Engineer: The target is exo-alpha-sialidase from Calorimonas adulescens, possibly just one domain of it: MEERPGQLWSDVKGNINQVYSRVLTGIGFANDKIGFLCFRYESADFTPAICRTQDGWITWKKVSITLPSKFDGYGITPLSPAFDGLHDTLPLLLYREDGTNFIIYLTSNDYGKTWTYDETSQSS

The starting design is an 88-residue minibinder: MTRYRLSTIVYERPDDEDGTAKQFVVISPFENDDGSEYFEAAVARNSKGDLTLYRAEFDTLEDVIEEVIEFLDIDESELNIDAFEAAL

Predicted starting complex, target first:
């Protein structure tokens, strides 16, 4: 009897495990080359890690984001980006010690190379 | 032709009992050079500080479903295939 091959699935490790977060909080792919793995650290500041591949899962780089100063003081948990080819979005869960939390959305038009906050996109 | 094909999360749950990790299954439709379609499934999870990331390519959505449920040892009803089809 022939077992179903355990090799149907390929293991994709690249450099992601050597650099990044203990808690996976999001995943999204724009195409077969470009995708995201998003994490939060369990450190006291809960710094996000938004990691982008552009070579089909082989190597990953952290992407920096800059938010308006009105969001200073919040911990950030990046969620799963969505890519529709026109208005790609990345939800961020913002939270702080007093229990305040809410989601904002960043947008990209370059397949996630850059993400910007746009006040008018928050209700989409 | 300018078609955009969207990756869709069809499964999301904690991977272990303490709920500190999430497990995702994402299905992505793609197009070969000759115009025929194929599908990629990716499984991502972080368990106890280790990331496990697997991918596979399939000719049909039916094959994706069959192999994902076998790989994860889950029931087909746990996959949100309707969300994937609605995103096309």
């Amino acid at each position: 009897m022939e077992e179903r091959p355990g090799q149907l699935w390929s293991d994709v490790k690249g450099n992601i495990n050597q650099v990044y977060s203990r808690v996976l909080t999001g995943i999204g792919f724009a195409n077969d080359k470009i995708g995201f793995l998003c994490f939060r650290y369990e450190s006291a500041d809960f710094t996000p890690a938004i990691c982008r591949t552009q070579d089909g899962w082989i190597t990953w780089k952290k992407v920096s984001i800059t938010l308006p100063s009105k969001f200073d003081g919040y911990g950030i948990t990046p969620l799963s980006p969505a890519f529709d080819g026109l208005h790609d979005t990345l939800p961020l869960l913002l939270y702080r010690e007093d229990g305040t939390n809410f989601i904002i959305y960043l947008t990209s038009n370059d397949y996630g190379k850059t993400w910007t906050y746009d006040e008018t996109s928050q209700s989409s | 032709m300018t078609r955009y094909r969207l990756s869709t999360i069809v499964y999301e749950r904690p991977d272990d009992e303490d709920g500190t990790a999430k497990q995702f299954v994402v299905i992505s439709p793609f197009e070969n050079d000759d115009g025929s379609e194929y599908f990629e499934a990716a499984v991502a999870r972080n368990s106890k500080g280790d990331l496990t990331l697997y991918r596979a390519e399939f000719d049909t959505l039916e094959d994706v479903i069959e192999e994902v449920i076998e790989f994860l040892d889950i029931d087909e009803s746990e996959l949100n295939i309707d969300a994937f089809e609605a995103a096309l």

Analyst: All the structures and binding outcomes here are computed predictions, not measurements.

Engineer: Does the I9V/Y38M/L53S/E70R candidate outperform the starting design at binding?

Analyst: No, it is predicted to underperform. Three substitutions fall in the binder's strands, and E70R reverses a charge in its first helix. Neither design settles into a reliable position on the target, so contacts can't explain the drop. The start remains the working design.

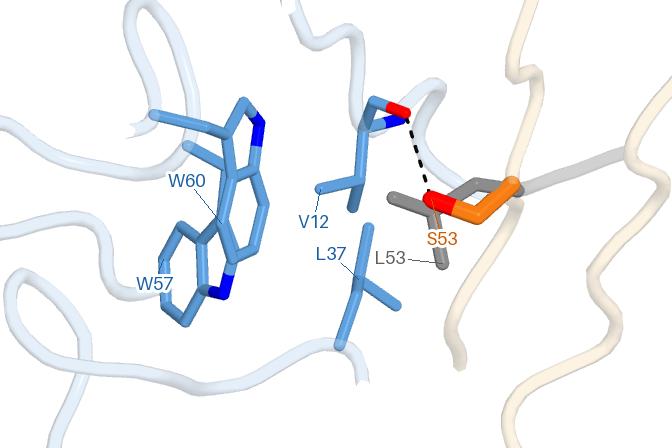
L53S near target Val12, Leu37, Trp57 and Trp60, with the old side chain gray, the new one orange and target residues blue. These views use one predicted model apiece and draw its polar contacts as dashes; only those that persist from model to model count as bonds in the text.

Engineer: Does A42T/R45A/R55E/F71M improve binding to the target?

Analyst: No, it makes predicted binding worse. The binder gives up two strand arginines and an aromatic ring in the helix, but its placement is still too uncertain to say which matters.

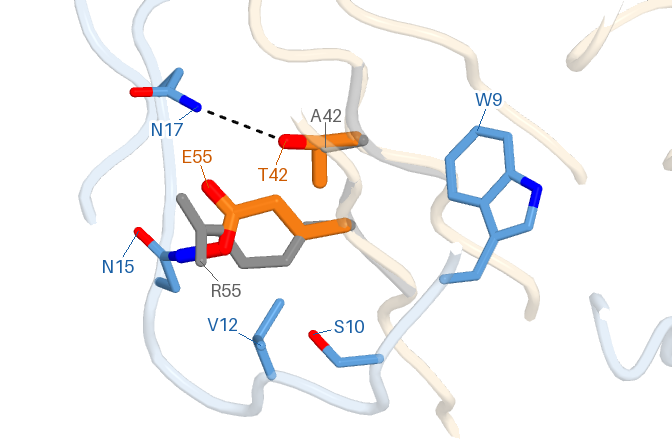
R55E and A42T near target Trp9, Ser10 and Val12, with the old binder laid onto the new pose.

Engineer: Is S28Q/N32R/F71L expected to be affinity-enhancing or affinity-reducing?

Analyst: Expected to be neither. The binder does now take up a defined position, with Gln28 against target Phe29, Leu71 against target Trp9 and Arg32 making no lasting contact. That brings no clear gain, so the starting design stays.

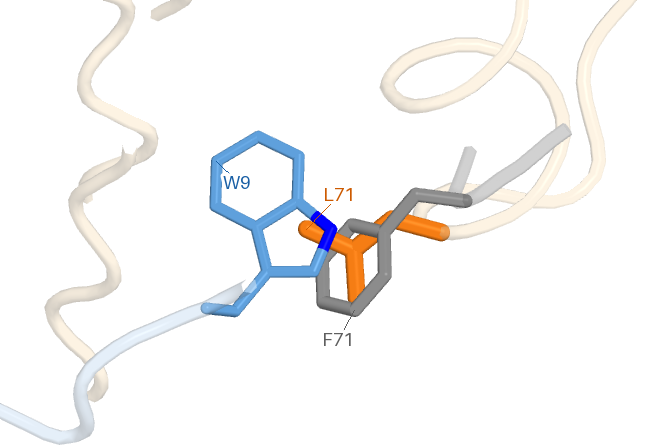
F71L beside target Trp9.

Engineer: Would the L6R/D33E/Y38A/V68A candidate bind less well than the working design?

Analyst: No, it is predicted to bind better, and it becomes the working design. The binder now docks in a defined way, with Arg6 in its N-terminal loop grazing target Phe29 and Phe83, and Ala68 in the helix grazing target Trp9. Glu33 and Ala38 have no steady partners. Such light contacts hardly explain the gain, and no single substitution can take the credit.

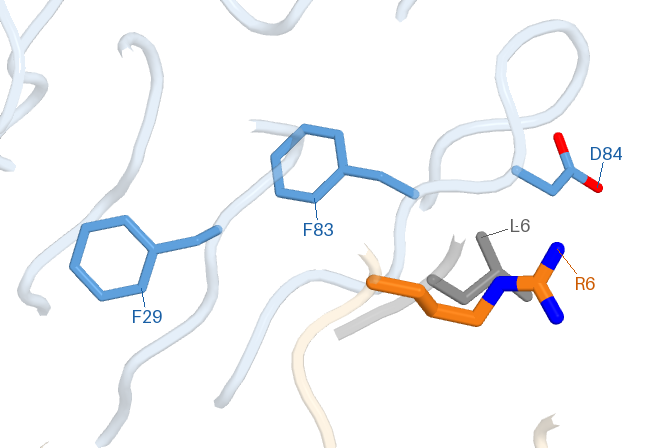
L6R near target Phe29, Phe83 and Asp84.

Engineer: How would binding shift if the binder took on S7D/N46D/L53M/F58M?

Analyst: It is predicted to weaken, and the defined docking is lost. In the working design, Ser7 and Asn46 hydrogen-bond to the target backbone at Phe29 and Arg22. Aspartate could not donate a hydrogen bond as they can. On the fourth strand, Leu53 sits against target Val12, Lys13, Leu37 and Trp57, and Phe58 against target Leu8 and Trp9. Flexible methionines may fill those places less snugly.

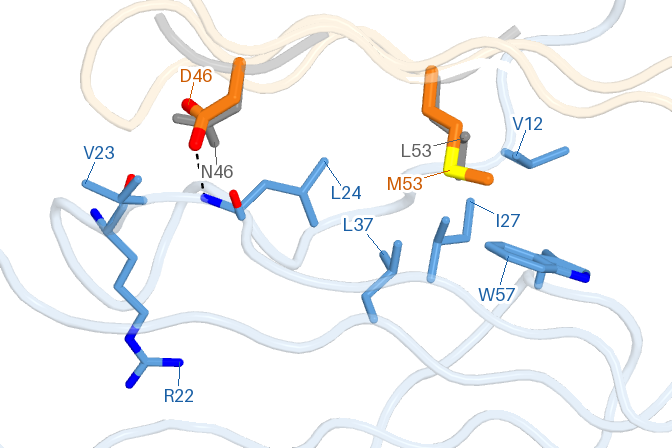
L53M and N46D with target Val12, Arg22, Leu24, Leu37 and Trp57.

Engineer: Does R5M/K22P/F58E outperform the working design?

Analyst: No, it underperforms in the prediction and has no dependable placement. Binder Arg5 has no steady partner to lose, and Lys22 only brushes target Val23 and Leu24, though proline could disrupt its strand. F58E puts a charge where a ring lay against target Leu8 and Trp9, probably a poor trade on such a nonpolar patch.

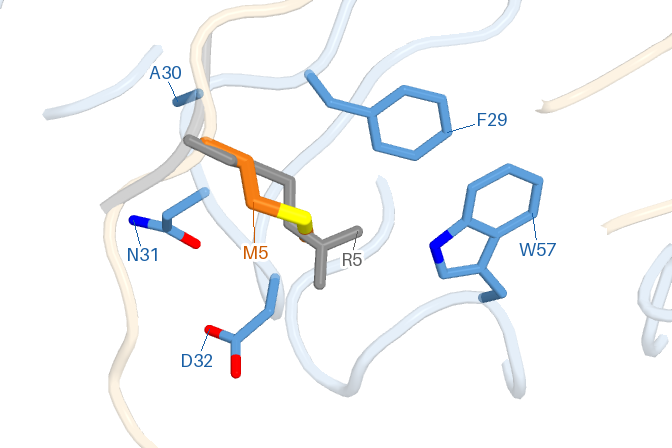
R5M near target Phe29, Ala30, Asn31 and Asp32, with the variant laid onto the earlier design's pose.

Engineer: Does R5H/R45F/L53Y/F71W improve binding?

Analyst: No, modelled binding gets worse and the docking becomes uncertain. Neither binder arginine holds the target steadily. The other two substitutions enlarge side chains already in contact, Leu53 by target Val12 and Trp57, and Phe71 on target Trp9. Crowding is plausible, though with serine and methionine also in losing candidates, position 53 may depend on leucine's shape as much as its size.

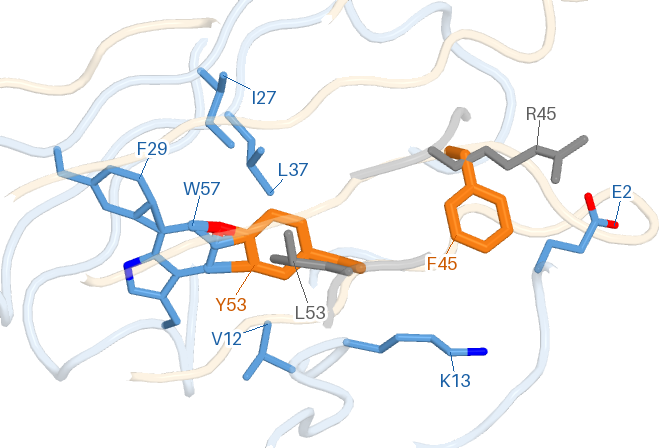
L53Y and R45F with target Val12, Lys13, Phe29, Leu37 and Trp57.

Engineer: Is E40I/A56M/A68W expected to enhance or reduce affinity?

Analyst: Expected to reduce it, with no reliable docking left. Binder Glu40 has no steady contact, but Ala56 lies against target Leu8 and Trp9, and Ala68 just reaches that tryptophan. Methionine and tryptophan may take up space that target Trp9 needs.

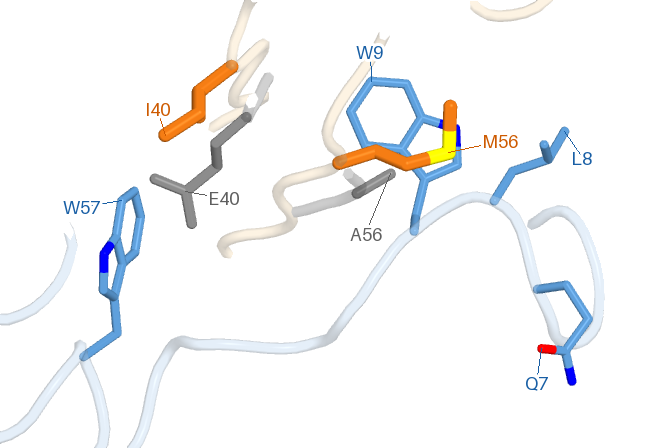
A56M and E40I with target Gln7, Leu8, Trp9 and Trp57.

Engineer: Would V26W/A41M/A56Y bind less well than the working design?

Analyst: Yes, far less well by prediction. Binder Val26 rests on target Ile27, while Ala41 and Ala56 both meet target Trp9. All three become much bulkier, and the binder no longer finds a clear position. I infer that these surfaces already fit too closely to accept so much extra volume.

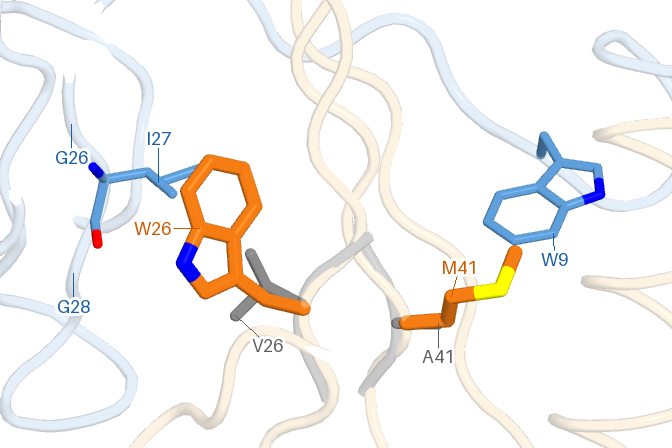
V26W and A41M with target Trp9, Gly26, Ile27 and Gly28, the variant laid onto the earlier design's pose.

Engineer: How would binding shift with R3T/F24V/F71Y?

Analyst: It would likely weaken, and the modelled placement turns unreliable. Binder Phe24 spans Leu24, Thr25 and Ile27 on a target strand, a stretch valine is probably too short to cover. F71Y adds a hydroxyl to the ring that meets target Trp9, and R3T shortens a residue that skims target Asn31 and Asp32. Any of them could contribute.

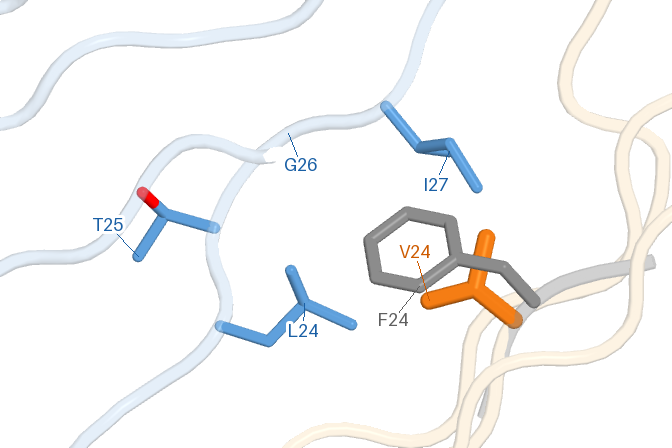
F24V with target Leu24, Thr25, Gly26 and Ile27.

Engineer: Does F30M/E40A/D63E outperform the working design?

Analyst: Yes, by a large predicted margin, and it becomes the working design. None of these positions, two in strands and one in the helix, touches the target steadily before or after. The gains come in the binder's N-terminal loop, where Tyr4's backbone hydrogen-bonds to target Asp32, and Arg6 rests on target Ala30 and pairs backbones with it. The effect looks indirect. Removing Glu40's charge and bulk might help the sheet settle, but the contacts don't establish a cause.

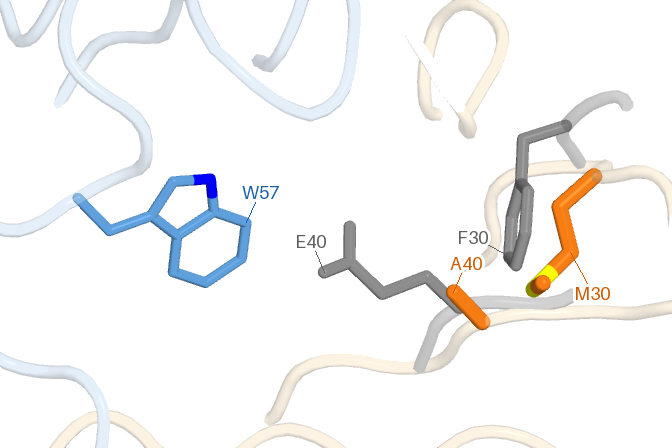
E40A and F30M with target Trp57.

Engineer: Does R5K/A56G/F71K improve binding?

Analyst: No, predicted binding is far worse, and the binder shifts on the target. Gly56 hardly reaches target Leu8 and Trp9, where alanine's methyl made real contact. Lys71 keeps target Trp9 but loses target Pro5, which phenylalanine also covered. Lys5 loses arginine's light touch on target Ala30 and Asn31. Binder Glu67 gains contact with target Trp9, but the backbones of binder Arg3 and Tyr4 let go of target Asp32.

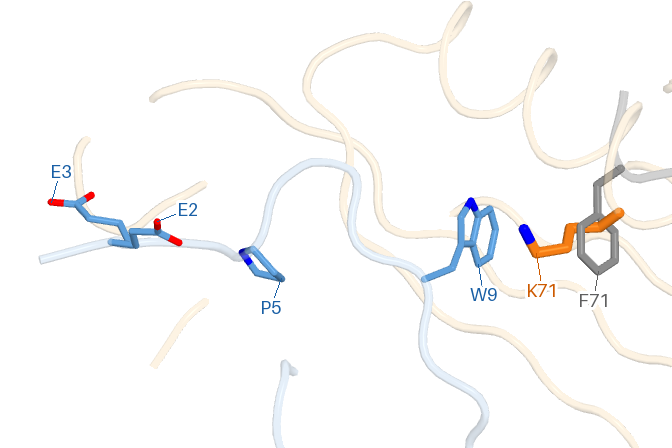
F71K with target Glu2, Glu3, Pro5 and Trp9.

Engineer: Is R3N/T52H/A56E expected to be affinity-enhancing or affinity-reducing?

Analyst: Expected to be strongly reducing. Glu56 still meets target Leu8 and Trp9 and even adds a hydrogen bond to target Ser10, while position 52 stays out of contact. But Asn3 lacks the backbone bond that Arg3 made to target Asp32, and binder Tyr4 loses its own. Arginine's charge may help hold the loop near that aspartate. At position 56, smaller, larger and charged replacements have all come in losing candidates, suggesting a close fit for alanine.

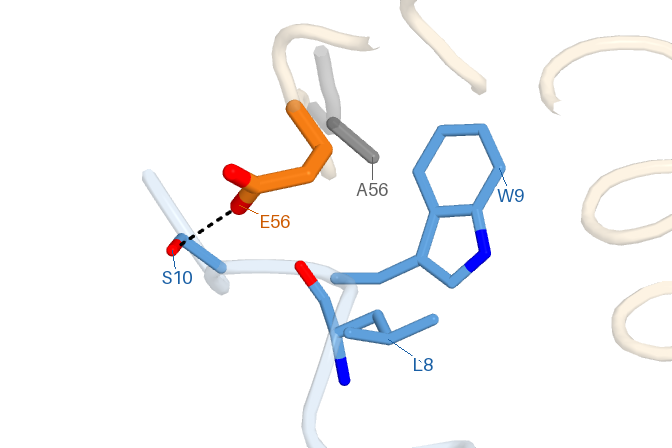
A56E with target Leu8, Trp9 and Ser10.

Engineer: Would D15S/A44N/E67Y bind less well than the working design?

Analyst: Yes, the prediction is much weaker, with no settled docking. Binder Asp15 only grazes target Val23, and Ala44 lightly touches target Leu24 and Ile27, nonpolar neighbors that may not suit asparagine. Glu67 lies against target Leu8, where tyrosine's rigid ring might not fit. The causes can't be separated.

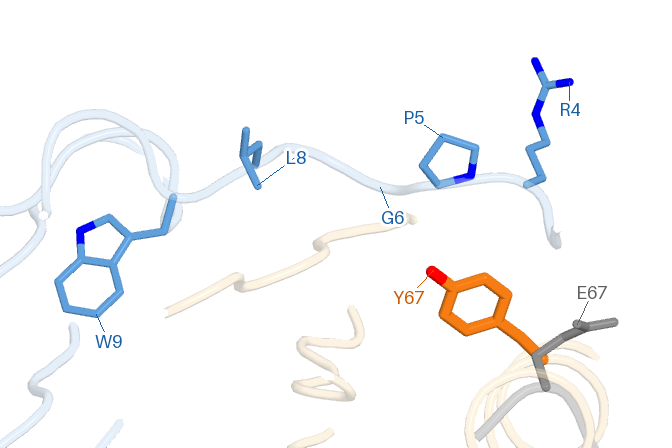
E67Y with target Arg4, Pro5, Leu8 and Trp9.

Engineer: How would binding shift if the binder took on R6Y/S7A/N46E/F71L?

Analyst: It is predicted to weaken sharply. Tyr6 moves to target Ala82, abandoning Arg6's backbone pairing with target Ala30. Ala7 loses both the side-chain and backbone hydrogen bonds that Ser7 made to target Phe29. Glu46 loses Asn46's bond to the backbone of target Arg22, and Leu71 keeps target Trp9 but not Pro5. Binder Ser28 and Ala40 pick up contact with target Phe29, which apparently can't make up for the loop's lost pairing.

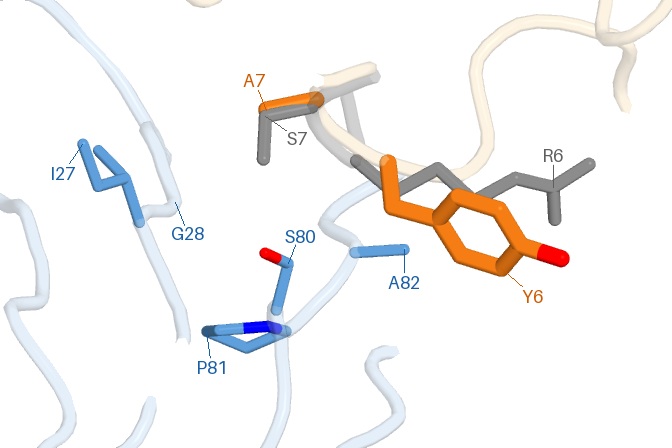
R6Y and S7A near target Ile27, Gly28, Ser80 and Ala82, with the old binder laid onto the new pose.

Engineer: Does D15L/S28A/F71A outperform the working design?

Analyst: No, it falls far short in the prediction. Ala71 loses target Pro5 and only brushes target Met1 and Trp9, presumably because a methyl can't cover what a ring did. Ala28 gains contact with target Phe29, while Leu15 holds nothing steadily. Elsewhere, binder Tyr4 loses its bond to target Asp32, and binder Ile9 comes off target Ile27.

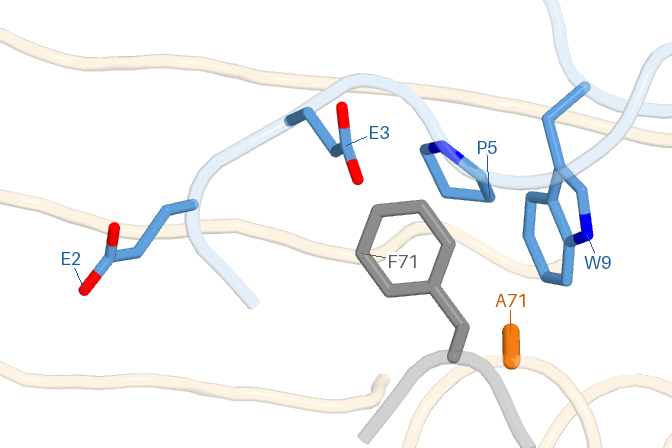
F71A with target Glu2, Glu3, Pro5 and Trp9.

Engineer: Does R3F/D15T/A42V/Y54D improve binding?

Analyst: No, it makes computed binding much worse. Binder Tyr54 lies across target Arg4, Trp9, Ser10 and Asp11, whereas Asp54 keeps only Trp9 and may be repelled by target Asp11. Phe3 loses the backbone bond to target Asp32, and binder Arg6 unpairs from target Ala30. Thr15 makes no lasting contact. Val42 keeps target Trp57 and adds Phe29, but that doesn't rescue the candidate.

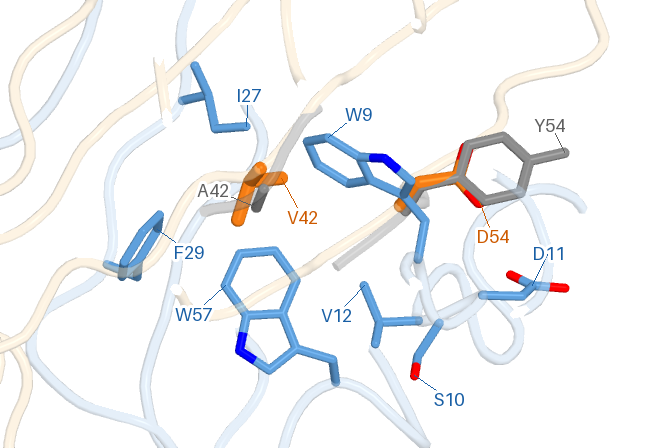
Y54D and A42V with target Trp9, Ser10, Asp11, Phe29 and Trp57.

Engineer: Which design comes out best, and what does this target want from a binder?

Analyst: The best carries L6R/D33E/Y38A/V68A plus F30M/E40A/D63E. It has a confidently modelled interface and is predicted to bind far better than the start: MTRYRRSTIVYERPDDEDGTAKQFVVISPMENEDGSEAFAAAVARNSKGDLTLYRAEFDTLEEVIEEAIEFLDIDESELNIDAFEAAL

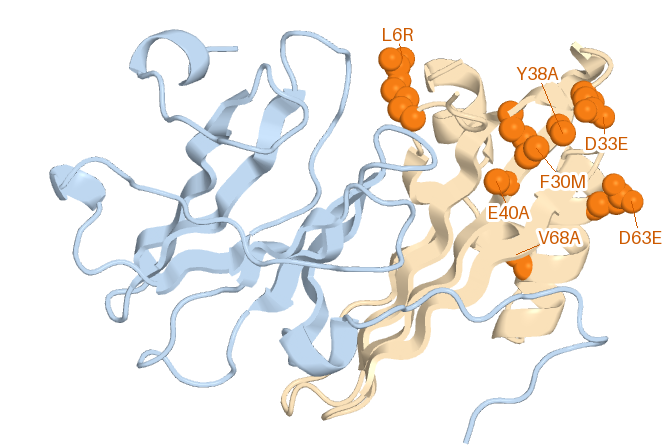
The whole final complex, with the target pale blue, the binder pale orange and side chains that differ from the start as orange spheres.

Analyst: The predictions favor backbone pairing in two places. The binder's N-terminal loop follows target Phe29 to Asp32, using Arg3, Tyr4, Arg6 and the small hydroxyl of Ser7. Its fourth strand pairs with target Ser10 and Val12 through Arg55 and Leu53, whose branched nonpolar side chain also meets target Trp57.

Around target Leu8 and Trp9, they favor small residues at binder positions 41 and 56, surrounded by the rings of Tyr54, Phe58 and Phe71. Along target Leu24 to Ile27, they favor the nonpolar binder residues Ile9, Phe24 and Val26, with Asn46's neutral amide bonding to target Arg22 nearby.

They disfavor bulk at the close-fitting alanines, trimming or charging the contacting rings, acids at binder positions 7 and 46, and extra contact that comes with a loosened N-terminal loop. Positions outside the interface can matter too. Since every candidate combines substitutions, each single-position preference remains an inference.